# Mutating a nanobody against a winged helix domain

The target was the conserved virulence factor B-like winged helix domain-containing protein, possibly just one domain of it.

Target sequence: MTLQQKILSHFATYDNFNPDDVVEVFGVSKTHAKSTLSRLKKKGKIEMESWGIWRVVEPQLHLTVVERKKEILEEQFELLARLNEQSDDPREIEDRIKLMIRLANQF

Starting nanobody, numbered sequentially along the chain rather than by an antibody scheme: QLQLVESGGGLVQAGGSMRLSCAASRNIINYDLGWHRQAPGKQRELVAKIESGITNYADSVKGRFTISRDNTKNTVYLQMNSLKVEDTAVYYCAAMPRGDVWPYWGQGTQVTVSS

A model of the two together, with the target as the first chain:
């Protein structure tokens, strides 16, 4: 896990944290913690409650391009499954199952 | 690293005025700037700030206190008028570079308002 992922995962269950907590918990330099927290702030994944006091922005889904692509593919998989529940044509069912298998290989 | 040194504190009578200064060790043009205070037994609280040229004040000091800056002297000021006993506190200068997560703090200056 990257330091960004570690910060978000660890502090998501806390009301808030300060940047010194990052240094103490993960044993990283102040410089590394500063640059990482600044990137998280810029991405909107943490926000400042008061000077020097931060919180993880949760449960907001800040989807990256990769995460959005995966979400769309999962939605298409579910759609194909629902369409097969409504079909009584064995050929349509088989064709959609083949598509579902191809989608599942991309998860 | 940015160093901040407060000055101008001391003893003043209620109703009086006092000006605090905060000297920065380097250029502060791209910093958000603030004054905070901490009375005995209380949490540190924001008094005044400048963020992107916009000033904001705690309700308890509005109309009495004025924050300002002089970028050519790398100095932040807090003009305090109509002082009250409840303004008694250690006053801290604070600065945070835009995009940063760690504020820099001065060591504080005592302001005591006597009745």
């Amino acid at each position: 896990m990257t330091l960004q992922q570690k910060i978000l995962s660890h502090f998501a269950t806390y009301d808030n944290f300060n940047p010194d907590d990052v240094v103490e918990v993960f044993g990283v330099s102040k410089t590394h913690a500063k640059s990482t927290l600044s990137r998280l702030k810029k991405k909107g994944k943490i926000e400042m409650e008061s000077w020097g006091i931060w919180r993880v922005v949760e449960p907001q889904l800040h989807l990256t391009v990769v995460e959005r692509k995966k979400e769309i593919l999962e939605e298409q998989f579910e759609l194909l499954a629902r369409l097969n529940e409504q079909s009584d044509d064995p050929r349509e069912i088989e064709d959609r199952i083949k598509l579902m298998i191809r989608l599942a290989n991309q998860f | 690293q940015l160093q901040l040194v407060e000055s101008g504190g001391g003893l003043v009578q209620a109703g009086g005025s006092m000006r605090l200064s905060c000297a920065a060790s380097r250029n502060i043009i791209n910093y958000d700037l603030g004054w905070h205070r901490q009375a005995p037994g209380k949490q540190r609280e924001l008094v005044a700030k400048i963020e992107s040229g916009i000033t904001n004040y705690a309700d308890s000091v509005k109309g009495r206190f004025t924050i300002s800056r002089d970028n050519t002297k790398n100095t932040v000021y807090l003009q305090m008028n109509s002082l009250k006993v409840e303004d008694t506190a250690v006053y801290y200068c604070a600065a945070m570079p835009r995009g940063d997560v760690w504020p820099y703090w001065g060591q504080g200056t005592q302001v005591t308002v006597s009745s």

All structures and effects on binding described here were predicted by computer, and none was measured.

## CDR3 and its neighbours in CDR1 and CDR2

The first mutant combined K49T in CDR2 with W102S in CDR3, and its predicted binding was on par with that of the parent, meaning the best design so far. The binder's W102 had lain against target P19, D20, V23, K30, A33 and K34, with a hydrogen bond to D20. Serine kept only the contact with K34. Nearby, the binder's V101 left target P19 and took over from binder D100 in packing against K34. Meanwhile, T49 settled against target W51, which the lysine had only grazed. Either that gain offset the loss, or the large ring at 102 contributed less than its footprint suggested. Neither mutation was kept.

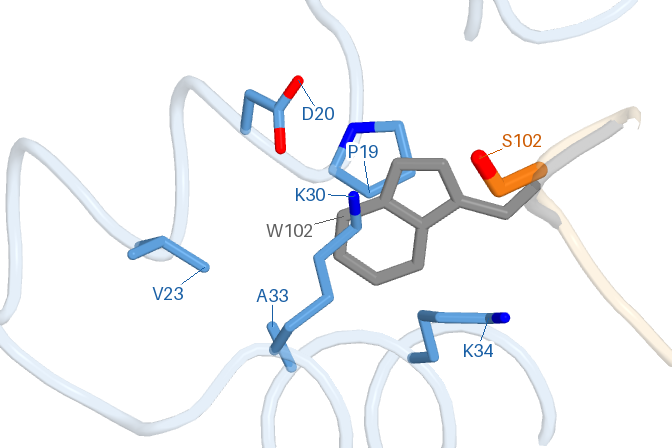
W102S is shown with the old side chain in gray, the new one in orange, and target residues P19, D20, V23, K30, A33 and K34 in blue. The close-ups each come from a single predicted structure, whose polar contacts are dashed; the description keeps to bonds found in a majority of the models.

K49V, tried alone, amounted to a neutral mutation for predicted binding. Like threonine, valine turned a glancing touch on target W51 into real packing. A branched hydrophobic side chain is a natural partner for an indole ring, yet the added contact brought no clear benefit, and the parent kept K49.

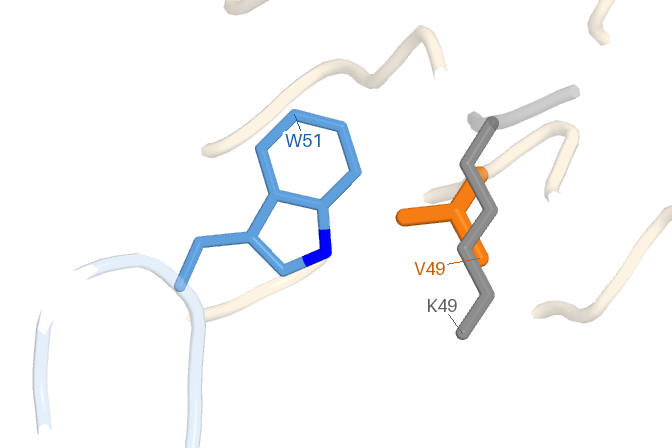
The binder's K49V is shown beside target W51.

With D32Y, E51W and D100E in the binder, the complex was predicted to be less stable. In the parent, D32 had rested on target W51, the binder's own E51 had brushed the same ring, and D100 had formed a salt bridge with target K34. The mutant could not be placed reliably on the target, so its contacts were unknown. The new aromatic rings may have crowded target W51, or the longer glutamate may have suited the salt bridge less well. All three mutations were dropped.

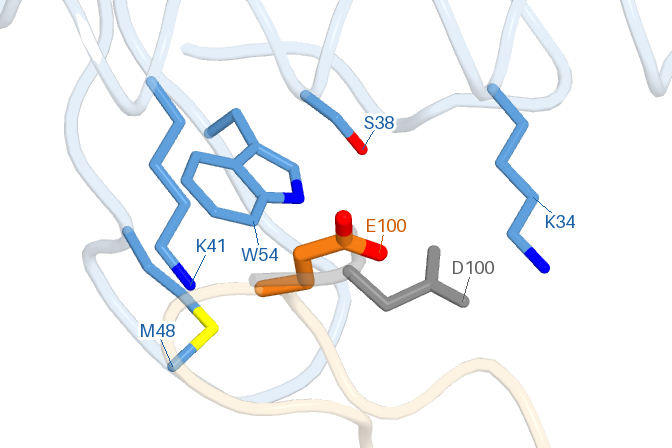
D100E is laid onto the parent's pose, near target K34, S38, K41, M48 and W54.

The mutant carrying W102Y and P103G was expected to keep the parent's affinity. Tyrosine preserved the packing on target P19 and the hydrogen bond to D20, while giving up the tryptophan's other contacts. Glycine only skimmed target W51 and G52, where proline had sat snugly. The binder's G99 also lost its backbone hydrogen bond to target S38, and its V101 gained contact with target K34. Once again the full bulk of W102 appeared dispensable, but the parent stayed unchanged.

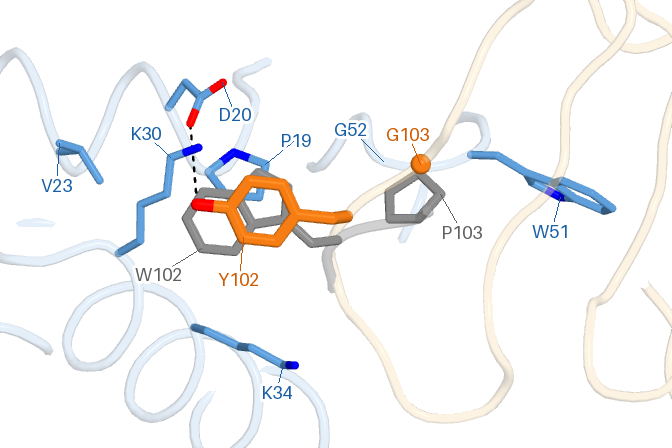
W102Y and P103G are shown with target P19, D20, K30, K34, W51 and G52.

## CDR3 position 103 beside target W51 and G52

The predicted effect of P103N on binding was detrimental. The proline ring had packed against target W51 and G52, whereas the asparagine mutant had no dependable bound arrangement. Proline offers a nonpolar surface and restricts the backbone, and asparagine gives up both. Glycine had been tolerated alongside W102Y, however, so the trouble may have been the arrival of a polar side chain as much as the loss of proline. P103 stayed.

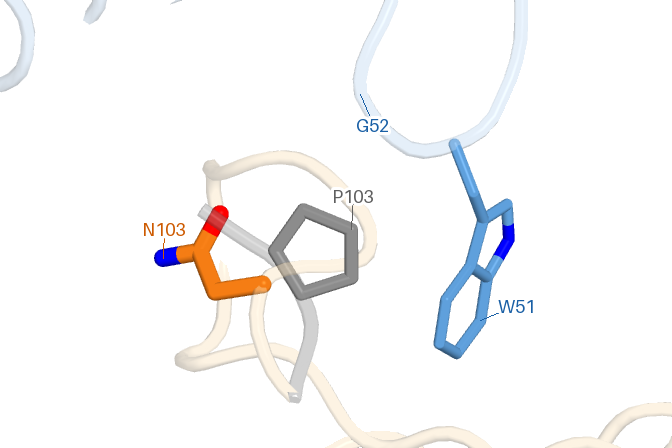
P103N is overlaid on the parent's pose beside target W51 and G52.

Swapping in P103E left the nanobody a weaker binder in the prediction. The proline's contacts with target W51 and G52 again gave way to an uncertain placement, and the mutant was discarded. A carboxylate is costly to remove from water, and a tryptophan and a glycine offer no positive charge in return, which plausibly made this a poor site for glutamate.

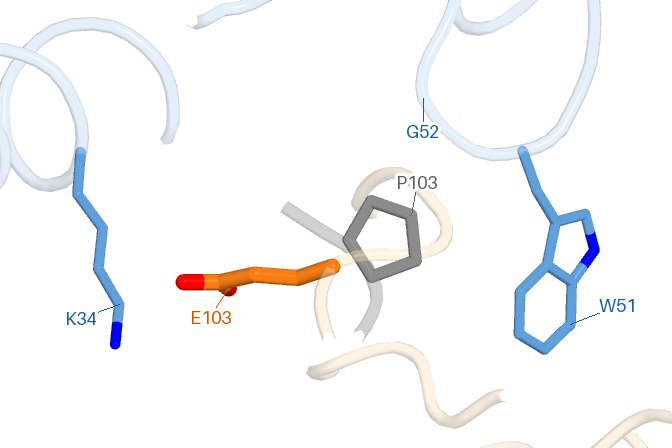
P103E is laid onto the parent's pose, with target K34, W51 and G52.

The next mutant carried L33F, D100Y and P103Q, and was predicted to bind more loosely than the parent. The binder's L33 had been at the fringe of target W51, D100 had paired with target K34, and P103 had leaned on target W51 and G52. No trustworthy complex emerged. Glutamine at 103 fitted the pattern of asparagine and glutamate, but tyrosine at 100 also removed the charge needed for the salt bridge, and phenylalanine added bulk at 33. The blame could not be divided, and none was retained.

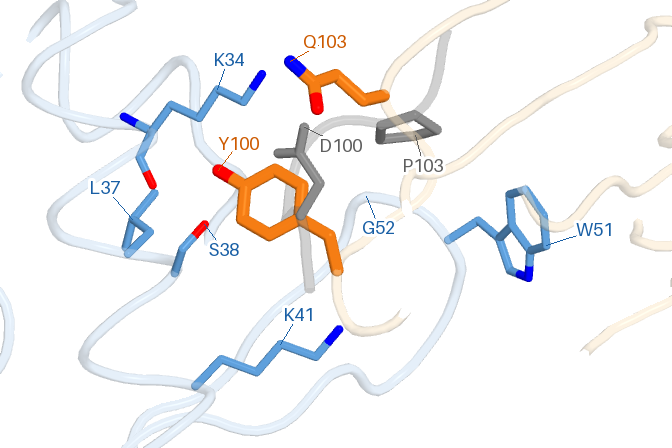
D100Y and P103Q are overlaid on the parent's pose among target K34, L37, S38, K41, W51 and G52.

## CDR3 against target M48, W51 and W54

Together, A94W, M96W and V101N were a predicted downgrade to binding. The binder's A94 had packed against target W51, and its M96 against target M48 and W51. Its V101 had nestled among target P19, L37 and W54, with a backbone hydrogen bond to W54. The mutant's position on the target was unresolved. Two tryptophans may have overfilled spaces that suited smaller residues, while asparagine brought a polar amide to a hydrophobic patch. The set was left behind.

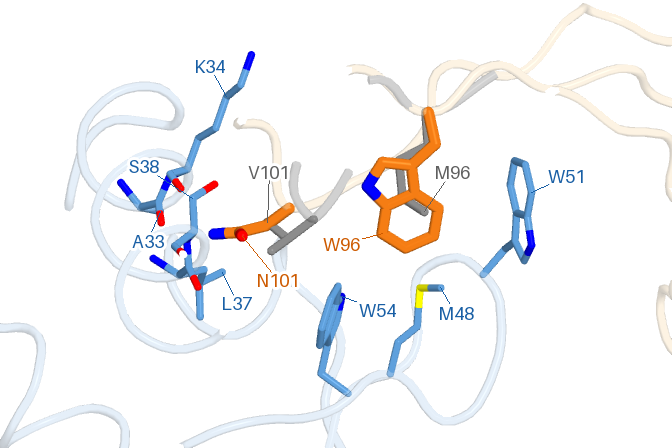
V101N and M96W are laid onto the parent's pose near target K34, L37, S38, M48, W51 and W54.

Once the binder acquired M96L and R98P, the modelled complex was more stable. Leucine touched target M48 and W51 just as methionine had, and neither arginine nor proline at 98 made lasting contact with the target. The contacts therefore did not explain the gain. Leucine has fewer rotatable bonds than methionine, and proline limits backbone motion, so one possibility is that CDR3 held its binding shape more readily. Both mutations were carried forward in the new parent.

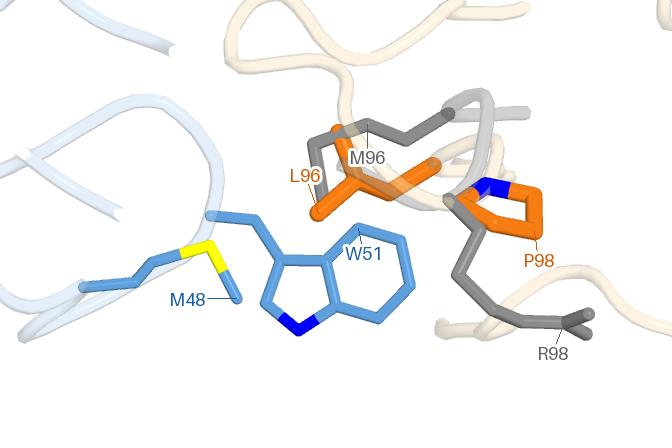
M96L and R98P are shown with target M48 and W51.

The mutant with L96Y and V101I was predicted to lose a great deal of affinity. In the parent, L96 lay against target M48 and W51, and V101 against target P19, L37 and W54. The mutant yielded no reliable pose and was rejected. Both replacements were larger, which suggested limited room at one or both sites. Even isoleucine's extra carbon might have disturbed the backbone hydrogen bond to target W54, although the tyrosine alone could have been responsible.

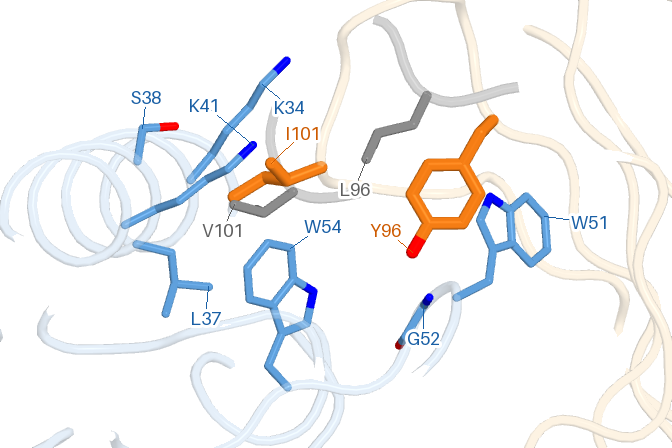
V101I and L96Y are shown among target K34, L37, S38, W51 and W54.

The computed effect of L33N, A95S and P103D was strongly detrimental. The binder's L33 and A95 had made only marginal contact with target W51, while P103 had rested on target W51 and G52. All three nonpolar residues became polar or charged, and the binding geometry became uncertain. Aspartate at 103 echoed the earlier polar replacements there, though the other two mutations may have added to the loss. The parent was retained.

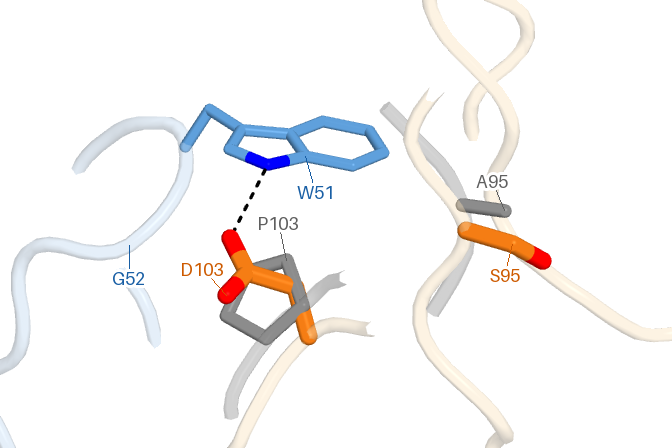
P103D and A95S are shown next to target W51 and G52.

With A95I alone swapped in, the nanobody ended up a much weaker predicted binder. Alanine had scarcely reached target W51, so a larger hydrophobic residue might have seemed a way to improve the contact. Instead, the mutant could not be positioned with confidence and was dropped. A bulky, branched side chain at the base of CDR3 may have displaced the loop. A faint contact does not always mean there is space to fill.

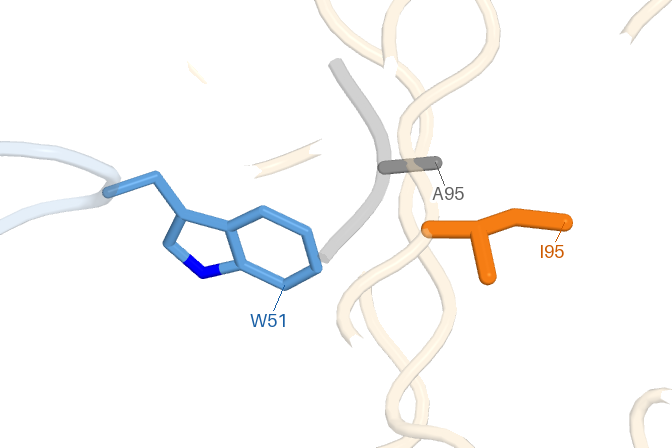
The binder's A95I is shown beside target W51.

## CDR1, CDR2 and the CDR3 residue facing target P19

The G34Q mutant was predicted to bind less tightly than the parent. The binder's G34, in CDR1, had just grazed target W51, and with glutamine there was no well-defined complex to inspect. Glycine's lack of a side chain may have been what left room for the target's ring. G34 was kept.

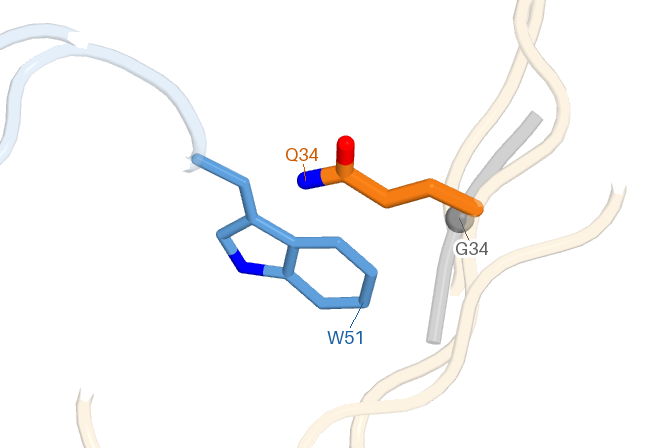
The binder's G34Q is shown with target W51.

The combination of N30G, D32M and T55P was a large upgrade to predicted binding. The binder's D32 had touched target W51, and methionine kept that contact while also reaching target M48. The binder's L96 lost its packing on W51 in this model. Binder positions 30 and 55 had no persistent target contact before or after. Replacing a carboxylate with a flexible hydrophobic chain on a largely nonpolar patch was the most visible explanation. D32M was never tried alone, however, and the glycine and proline could have helped by reshaping their loops. All three passed into the new parent.

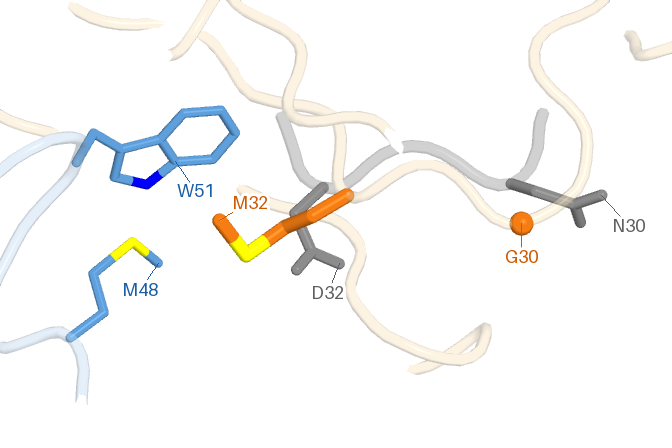
D32M and N30G are shown with target M48 and W51.

When the binder took on W102E, the complex was predicted to be more stable. Tryptophan had spread across target P19, D20, V23, K30 and K34 and hydrogen-bonded to D20. Glutamate kept the P19 contact and formed a salt bridge with target K30, although it also sat near the like charge of D20. Elsewhere, binder K49 now packed against target W51, binder V101 traded target P19 for K34 and S38, and binder D100 lost its packing on K34 but kept the salt bridge. Serine and tyrosine had already suggested that the tryptophan was replaceable. Here the pairing with K30, perhaps helped by these shifts, seemed to outweigh any repulsion from D20. This mutant became the parent.

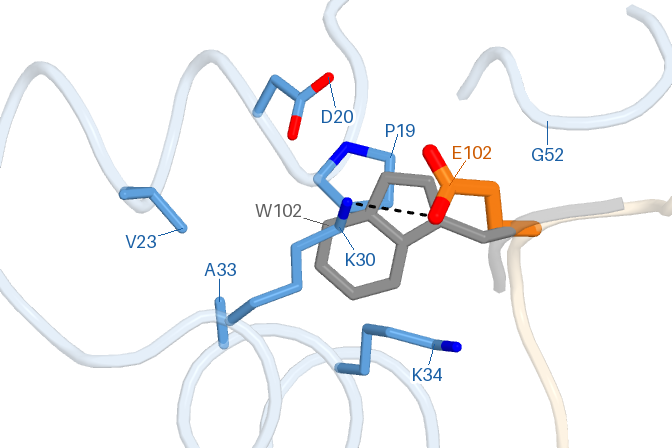
W102E is shown among target P19, D20, V23, K30, A33 and K34.

The mutant bearing L33I and G34R was expected to lose much of its affinity. Both binder positions had lain at the very edge of target W51, and the mutant gave no credible bound structure. Arginine, like glutamine before it, may have intruded on the space that glycine left for the ring, although a contribution from L33I could not be excluded. Neither was kept.

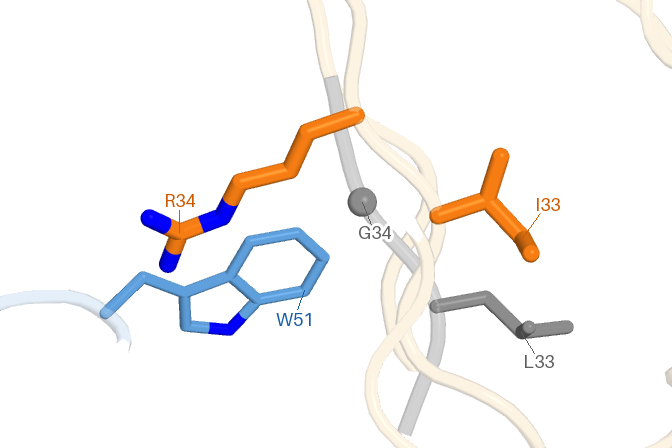
The binder's G34R and L33I are shown beside target W51.

## The whole interface

The best design carried N30G, D32M, T55P, M96L, R98P and W102E. Its predicted binding was far better than that of the starting nanobody, though confidence in its modelled interface was only moderate.

Final sequence: QLQLVESGGGLVQAGGSMRLSCAASRNIIGYMLGWHRQAPGKQRELVAKIESGIPNYADSVKGRFTISRDNTKNTVYLQMNSLKVEDTAVYYCAALPPGDVEPYWGQGTQVTVSS

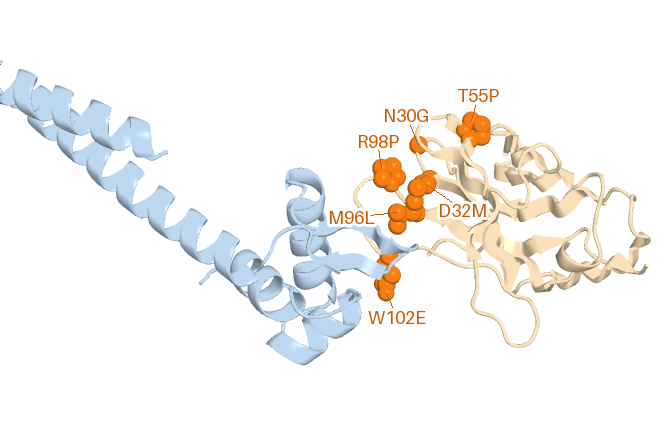
The final complex is shown with the target in pale blue, the binder in pale orange, and the side chains that differ from the start as orange spheres.

The predictions favored a close, mostly nonpolar enclosure for target W51. The binder's M32, H36, K49, A94, L96 and P103 supplied it, with M32 and L96 also covering target M48. Methionine at 32 and leucine at 96 suited this patch, though each arrived with other mutations that may share the credit.

Along CDR3, the favored design placed a compact hydrophobic residue, V101, against target K34, L37, S38 and W54. Backbone hydrogen bonds joined binder V101 to target W54 and binder G99 to target S38. Acidic side chains at 100 and 102 paired with target K34 and K30 respectively, and at 102 glutamate was preferred to a broad aromatic contact.

The predictions argued against polar or charged side chains at binder position 103 and against enlarging G34 or A95. Less certainly, because those mutations came in groups, they also disfavored large aromatics at 32, 94 and 96 and the replacement of V101. Overall, they favored leaving room for target W51, lining that space with modest hydrophobic side chains, and offering negative charge where the target presented lysines.